The target is a DUF721 domain-containing protein from Anaplasmataceae: MSRFVTKHGYKSVNSVVESFVLKHCNLWSISKIEVRLFLNWRSIVGSTIADMASPDRVVFTGNNSGALCLQVKNGGYAMFLQYAIPGMIEKISVYFGFKAIHSIKIRQ

The starting design is a 63-residue minibinder: NNEEKKEKEKEKIILFYKMLYILAALKEMREASGSSEEADNLDDAIRIVSKLATRMRKEIESQ

Here is the predicted structure of the unmutated complex.
Amino acid sequence: MSRFVTKHGYKSVNSVVESFVLKHCNLWSISKIEVRLFLNWRSIVGSTIADMASPDRVVFTGNNSGALCLQVKNGGYAMFLQYAIPGMIEKISVYFGFKAIHSIKIRQ
Amino acid sequence: NNEEKKEKEKEKIILFYKMLYILAALKEMREASGSSEEADNLDDAIRIVSKLATRMRKEIESQ
Repeated sequence: MSRFVTKHGYKSVNSVVESFVLKHCNLWSISKIEVRLFLNWRSIVGSTIADMASPDRVVFTGNNSGALCLQVKNGGYAMFLQYAIPGMIEKISVYFGFKAIHSIKIRQ
Repeated sequence: NNEEKKEKEKEKIILFYKMLYILAALKEMREASGSSEEADNLDDAIRIVSKLATRMRKEIESQ
């Protein structure tokens, strides 16, 4: 029926969605860092962390510094995620090529 | 300039409805997929696009 129904097509759809949002995000109060981080969350942090928490928002404080708020799916994950914060920041930094996120806040 | 402001407001509304169309298409794809890694990726995409669409709607409503 359409190219979007193939298994490889879902990656193409995510790319189109990302391109569309990035092209127009200047019209809204939505940062390009947020868009890229959120739409690529699972591939950046891995399935284990992505199954435990989802990104809620990024708050920018000062020049080029962002604080990521994570929503925990289960309170039992909060301790593990707290200890995983340095690793998450590193993976995000590798993805962007710079330290886009300097701190992570875990919300239960 | 009032005419330029009006045109930008129209553009925001049009793009918001395009975002809703994208969200609907993602949901249709999710319903057609089985239990798989791709289904998990689609669930993540739907959640994020929904969140962005909600922020866009709030910006439009605040004007």

The site on the target is mostly helical. It offers nonpolar side chains such as F20, V21, L27, V35, F38 and L39, a loop carrying W28, S29 and I30, and charged residues including E34, R42, D51, D56 and K73. Every structure here is computed, and every verdict on binding comes from a prediction of interface quality, not from a measurement.

Each trial alters the working design, the best variant so far, and all substitutions are in the binder. Initially that is the starting design, which has no reliably modelled position on the target.

Would K18F with R55P make the binder better?

Result: Probably not; predicted binding is worse, and the starting design stays. Neither version settles convincingly on the target, so contacts cannot explain the difference. Position 18 in helix 1 trades a charge for an aromatic ring. Proline at 55 may disrupt helix 2, since it cannot donate a backbone hydrogen bond, but its effect is not isolated.

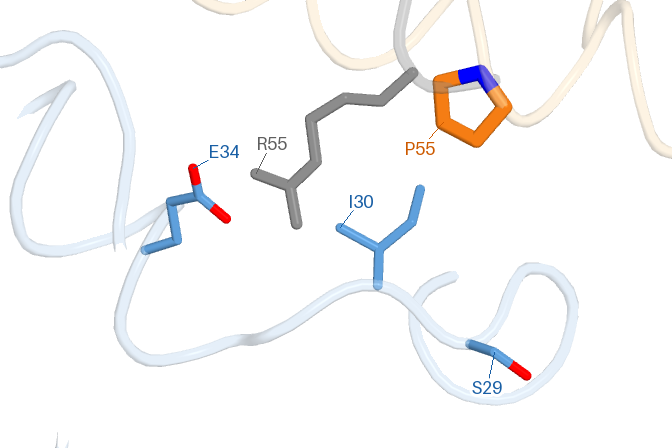
R55P near target S29, I30 and E34, with the old side chain in gray, the new one in orange and target residues in blue. Throughout, dashed lines are the polar contacts of just the one model drawn; only those that persist from model to model count as bonds in the text.

Is binding to the target diminished in the K12Q, L52F variant?

Result: No; it is predicted to be greatly enhanced, and this becomes the working design. The binder now takes a defined position. Q12 in helix 1 hydrogen-bonds to the backbone of target L27 and rests against target W28. F52 in helix 2 lies among target I30, V35, F38 and L39, a nonpolar cluster that plausibly suits a large ring. Either substitution, or both, may account for the gain.

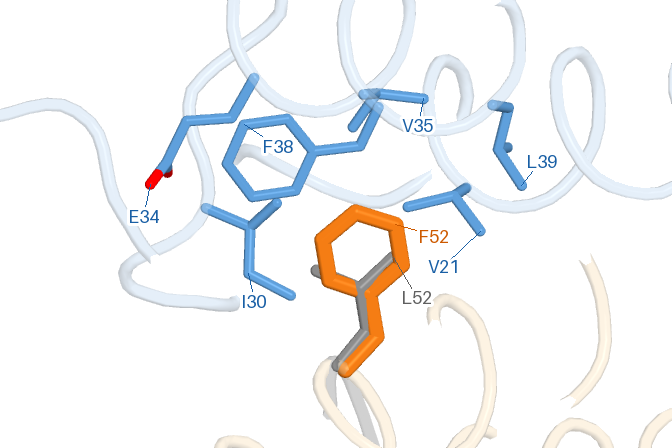
L52F with target V21, I30, E34, V35, F38 and L39.

Consider R47N with F52I. Does the pair raise, lower, or preserve binding?

Result: It lowers predicted binding sharply and is dropped. N47 in helix 2 removes a positive charge near target K73 and only grazes target S54. I52 merely brushes target V21 and I30, where phenylalanine engaged the nonpolar cluster, and binder I22 loses contact with target F20. Relieving charge repulsion would ordinarily help, so the missing ring is the likelier cause.

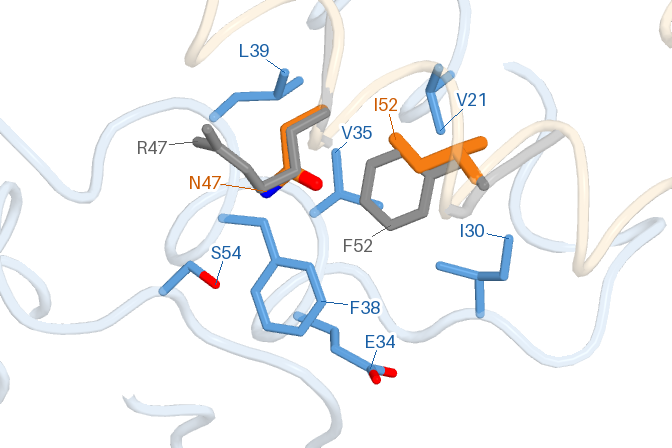
F52I and R47N with target residues including I30, V35, F38, L39 and S54.

What are Q12D and E59I together likely to do to binding?

Result: Likely diminish it greatly, so the working design stands. Q12 had bonded to the backbone of target L27, while E59 in helix 2 lay against target W28 and S29 and hydrogen-bonded to the serine's side chain and backbone. The variant has no dependable placement. Aspartate lacks glutamine's hydrogen-bond donor and isoleucine has no polar group, so both attachments may suffer.

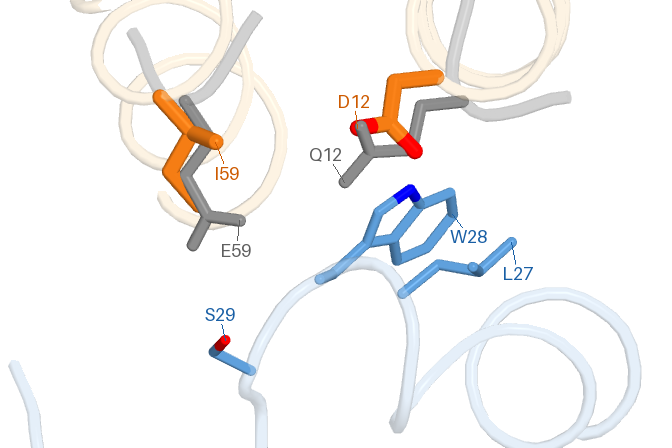
E59I and Q12D beside target L27, W28 and S29.

What is the net effect on binding when the working design takes Q12F and M29L?

Result: A predicted net loss, and neither is kept. F12 touches target L27 and W28 but cannot make glutamine's hydrogen bond. L29, also in helix 1, gives up methionine's contact with target V13. Binder F52 and E59 gain interactions with target W28, while binder K8, F52 and R55 lose theirs with target L27, V35 and S29, respectively. The new packing apparently falls short of replacing what is lost.

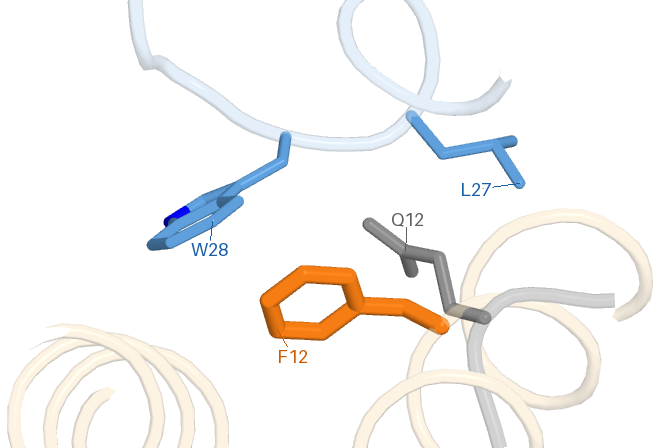
Q12F beside target L27 and W28.

Does the I22Y variant hold on to the target more tightly?

Result: Seemingly not; its modelled grip loosens, and I22 stays. In helix 1, isoleucine sits against target V17 and F20, whereas tyrosine finds no lasting partner. The binder shifts, gaining contacts with target H24 and W28 but losing those from its K8, E11 and Q12 to target L27. The larger, hydroxyl-bearing ring probably fits this nonpolar spot poorly.

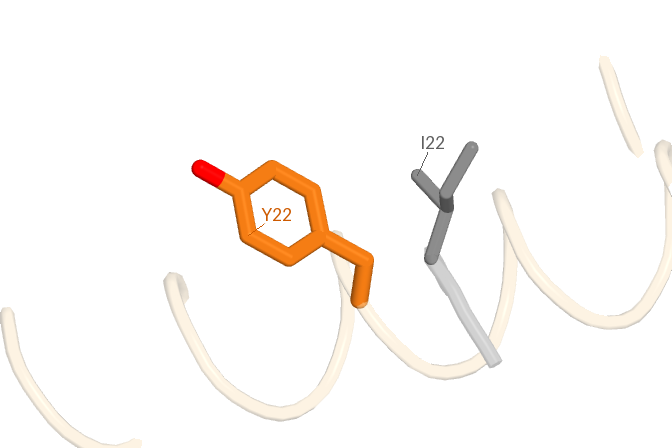
I22Y, with the old binder laid onto the new pose and no target residue near enough to draw.

Would I48L make the binder better?

Result: Probably not; it looks far worse in the prediction and is set aside. I48 in helix 2 nestles against target F38, L39 and P55, and with leucine the binder can no longer be placed with confidence. The two side chains have the same size and similar hydrophobicity, which suggests that this patch is sensitive to where the side chain branches.

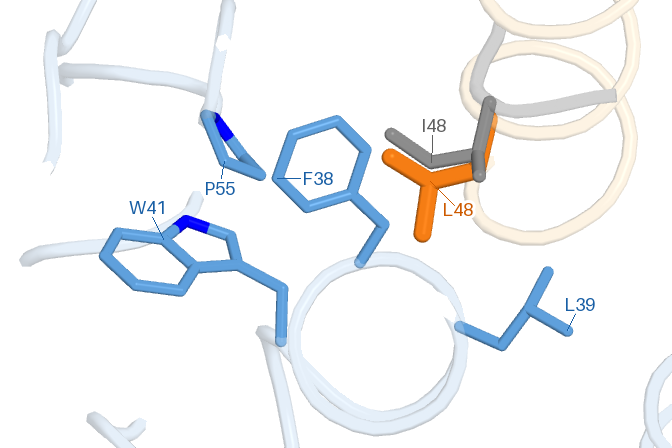
I48L with target F38, L39, W41 and P55.

Is binding to the target diminished in the Q12D, L15Y variant?

Result: Yes, predicted binding is greatly diminished, and the working design is unchanged. L15 in helix 1 had leaned on target F20 and H24, near the hydrogen bond from binder Q12; now no clear binding arrangement emerges. Q12D also featured in an earlier steep loss, which casts suspicion on aspartate, though tyrosine's share cannot be separated.

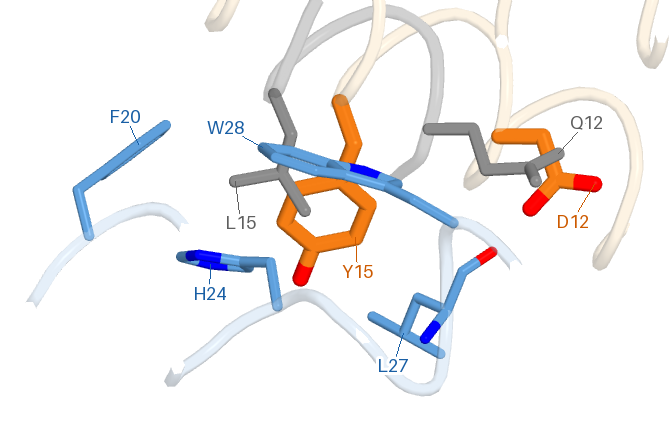
L15Y and Q12D with target F20, H24, L27 and W28.

Consider M56W. Does it raise, lower, or preserve binding?

Result: It lowers computed binding steeply, so M56 remains. This helix 2 methionine lies against W28 and I30 of the target's loop, and the tryptophan variant finds no reliable fit. A slender, flexible chain can probably adapt to a space that a rigid double ring cannot.

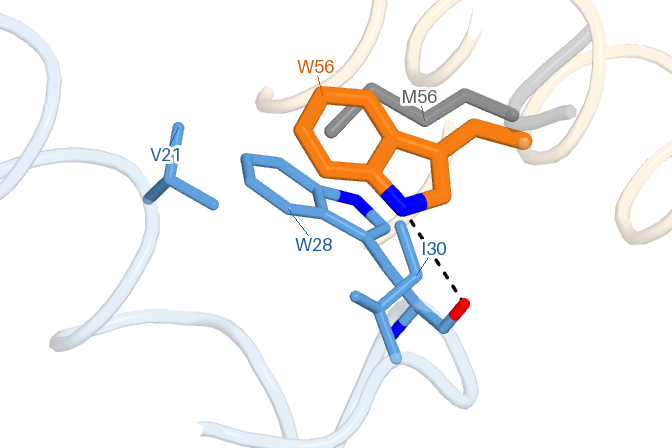
M56W with target V21, W28 and I30.

What's F52H likely to do to binding?

Result: Likely diminish it severely, and F52 is retained. Phenylalanine's packing with target I30, V35, F38 and L39 gives way to an uncertain placement of the whole binder. Histidine is also a flat ring, but smaller and more polar. Taken with the leucine and isoleucine variants, this suggests that the cluster needs both bulk and hydrophobicity.

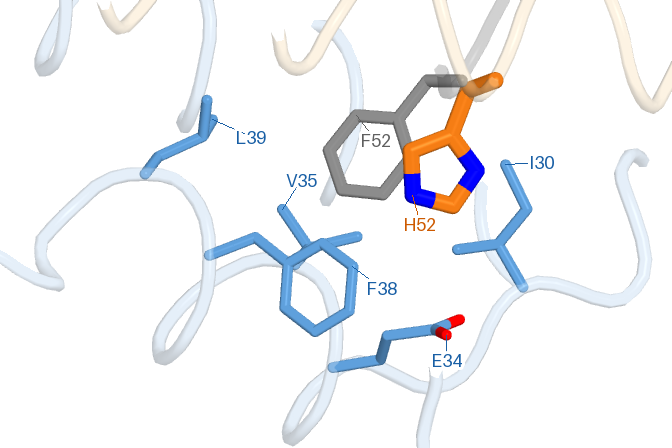
F52H with target I30, E34, V35, F38 and L39.

What is the net effect on binding of altering the working design with I48A and F52E?

Result: A large predicted loss, and both are discarded. Binder I48 and F52 sit a helical turn apart and share target F38 and L39; without them, no trustworthy complex is modelled. Alanine removes most of one side chain and glutamate brings charge to a nonpolar surface, so either could be enough.

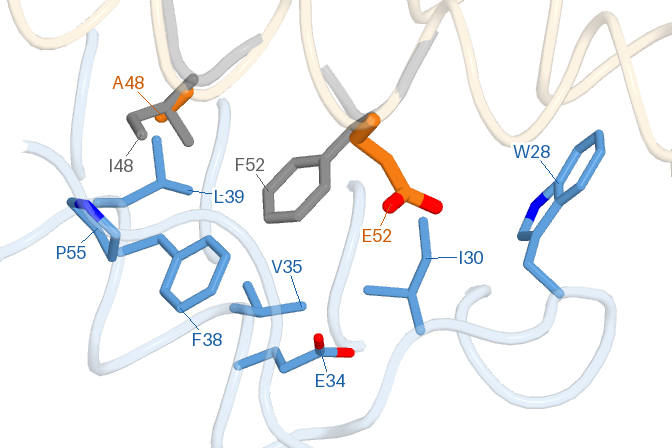
F52E and I48A laid onto the earlier design's pose, with target residues including I30, V35, F38, L39 and P55.

Does the A45L variant hold on to the target more tightly?

Result: Seemingly yes; predicted binding improves, and A45L joins the working design. Alanine in helix 2 scarcely reaches target N14, while leucine packs against it. The longer side chain probably fills spare room at the interface, which can help even when the neighbour is polar.

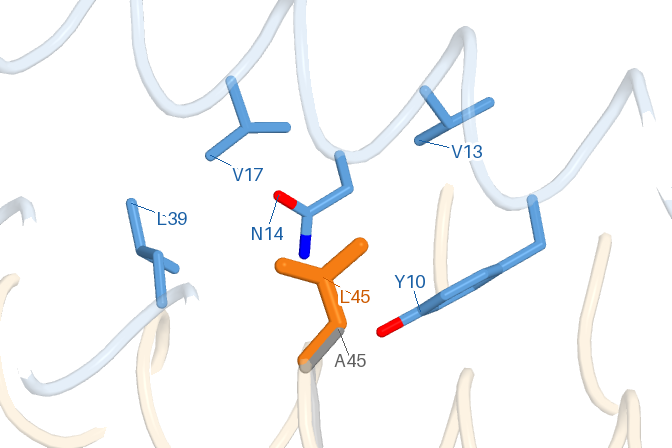
A45L with target Y10, V13, N14, V17 and L39.

Would L15F with D40K make the binder better?

Result: Probably, yes; binding is expected to improve, and both are carried forward. F15 keeps leucine's contacts with target F20 and H24 and extends to V21 and W28. In helix 2, D40 had no consistent partner, whereas K40 forms a salt bridge with target D51 and lies against target R42 despite their like charges. Binder M29 loses target V13, and binder R55 its hydrogen bond to the backbone of target D56. Broader packing, the new charge pair, or both seem to outweigh these costs.

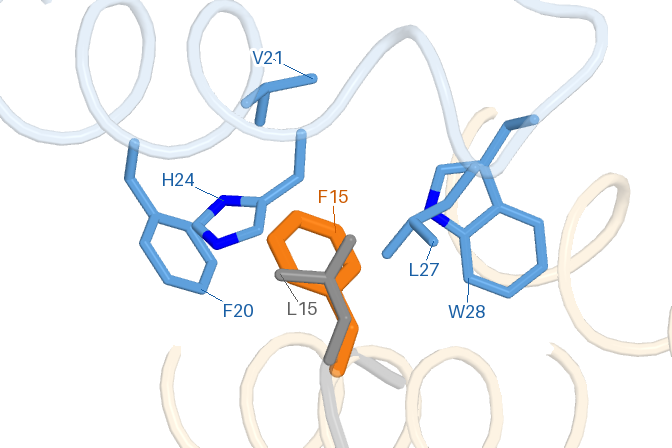
L15F with target F20, V21, H24, L27 and W28.

Is binding to the target diminished in the E11H variant?

Result: No, it is predicted to be about the same, and the working design keeps E11. Glutamate and histidine at this helix 1 position both rest on target L27. That contact apparently does not depend on a negative charge.

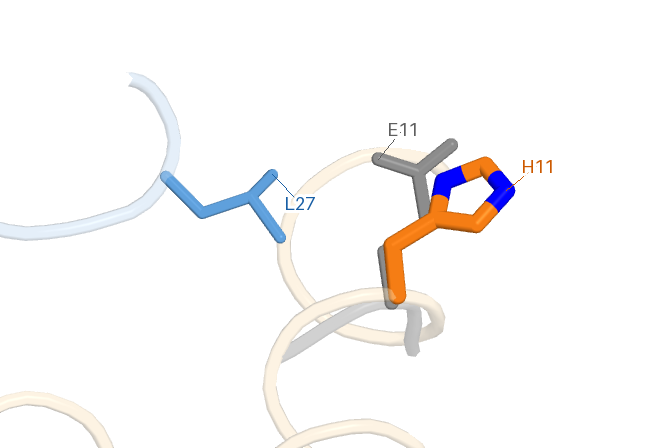
E11H beside target L27.

Consider V49R. Does it raise, lower, or preserve binding?

Result: It lowers predicted binding greatly and is not adopted. Valine in helix 2 only skims target V17, while arginine makes fuller contact. However, binder M19 loses target F20 and V21, and binder R55 exchanges contact with target R57 for a hydrogen bond to the backbone of target S29. A long, charged side chain may be costly to bury here and may disturb nearby packing.

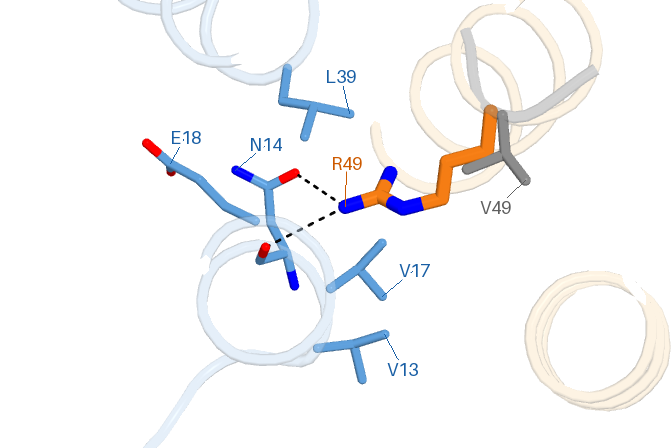
V49R with target V13, N14, V17, E18 and L39.

What are L26I and E59H together likely to do to binding?

Result: Likely little or nothing, so the working design stands. I26 in helix 1 meets target V13 more fully than leucine did. H59 still touches target W28 but loses glutamate's packing and hydrogen bonds with target S29. Binder Q12 gains packing with target L27, and binder M29 with target G9 and V13. The gains and losses may cancel, or each may be small.

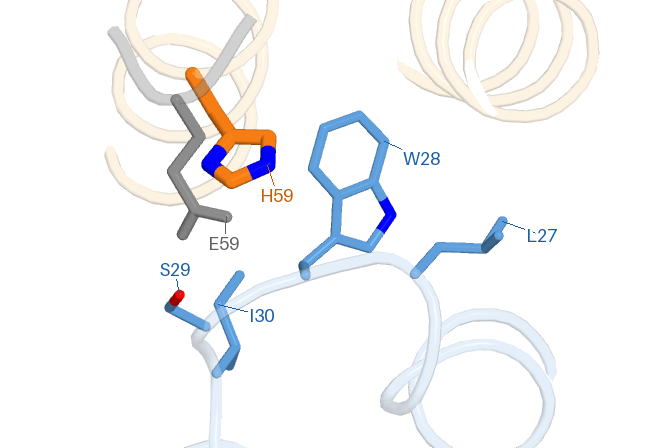
E59H with target L27, W28, S29 and I30.

The best design overall carries K12Q, L15F, D40K, A45L and L52F, and is predicted to bind far better than the start, with a confidently modelled interface: NNEEKKEKEKEQIIFFYKMLYILAALKEMREASGSSEEAKNLDDLIRIVSKFATRMRKEIESQ

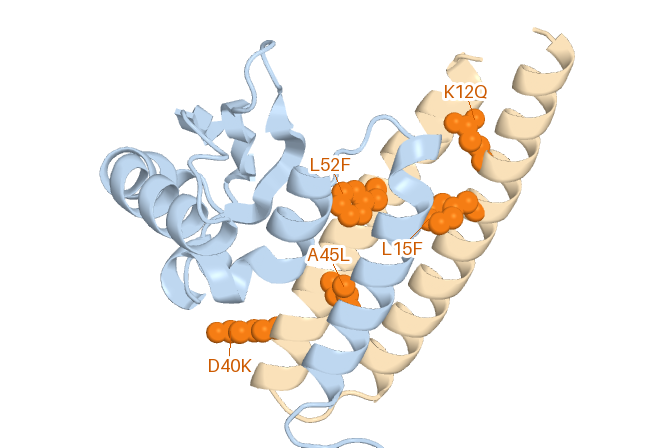
The whole final complex, with the target in pale blue, the binder in pale orange and side chains that differ from the start as orange spheres.

What does this target want from a binder?

The predictions favor a closely fitted nonpolar face on binder helix 2: phenylalanine at 52 against target I30, V35, F38 and L39, isoleucine at 48 beside it, flexible methionine at 56 against target W28 and I30, and leucine at 45 reaching target N14. On helix 1 they favor isoleucine at 22 against target F20 and, on evidence from paired substitutions, phenylalanine at 15 across target F20, V21, H24 and W28, with glutamine at 12 bonding to the backbone of target L27.

Around this core, the best model pairs binder K40 with target D51, D44 with target R42 and K73, K51 with target D56, and R55 with target E34, though none of these salt bridges is tested alone. Binder position 11 tolerates histidine, as does 59 when accompanied by L26I.

The predictions disfavor smaller or polar side chains at binder position 52, even a change of branching at 48, bulky rings at 22 and 56, and arginine at 49. Aspartate at 12 and proline at 55 also look best avoided, although each appears only alongside another substitution.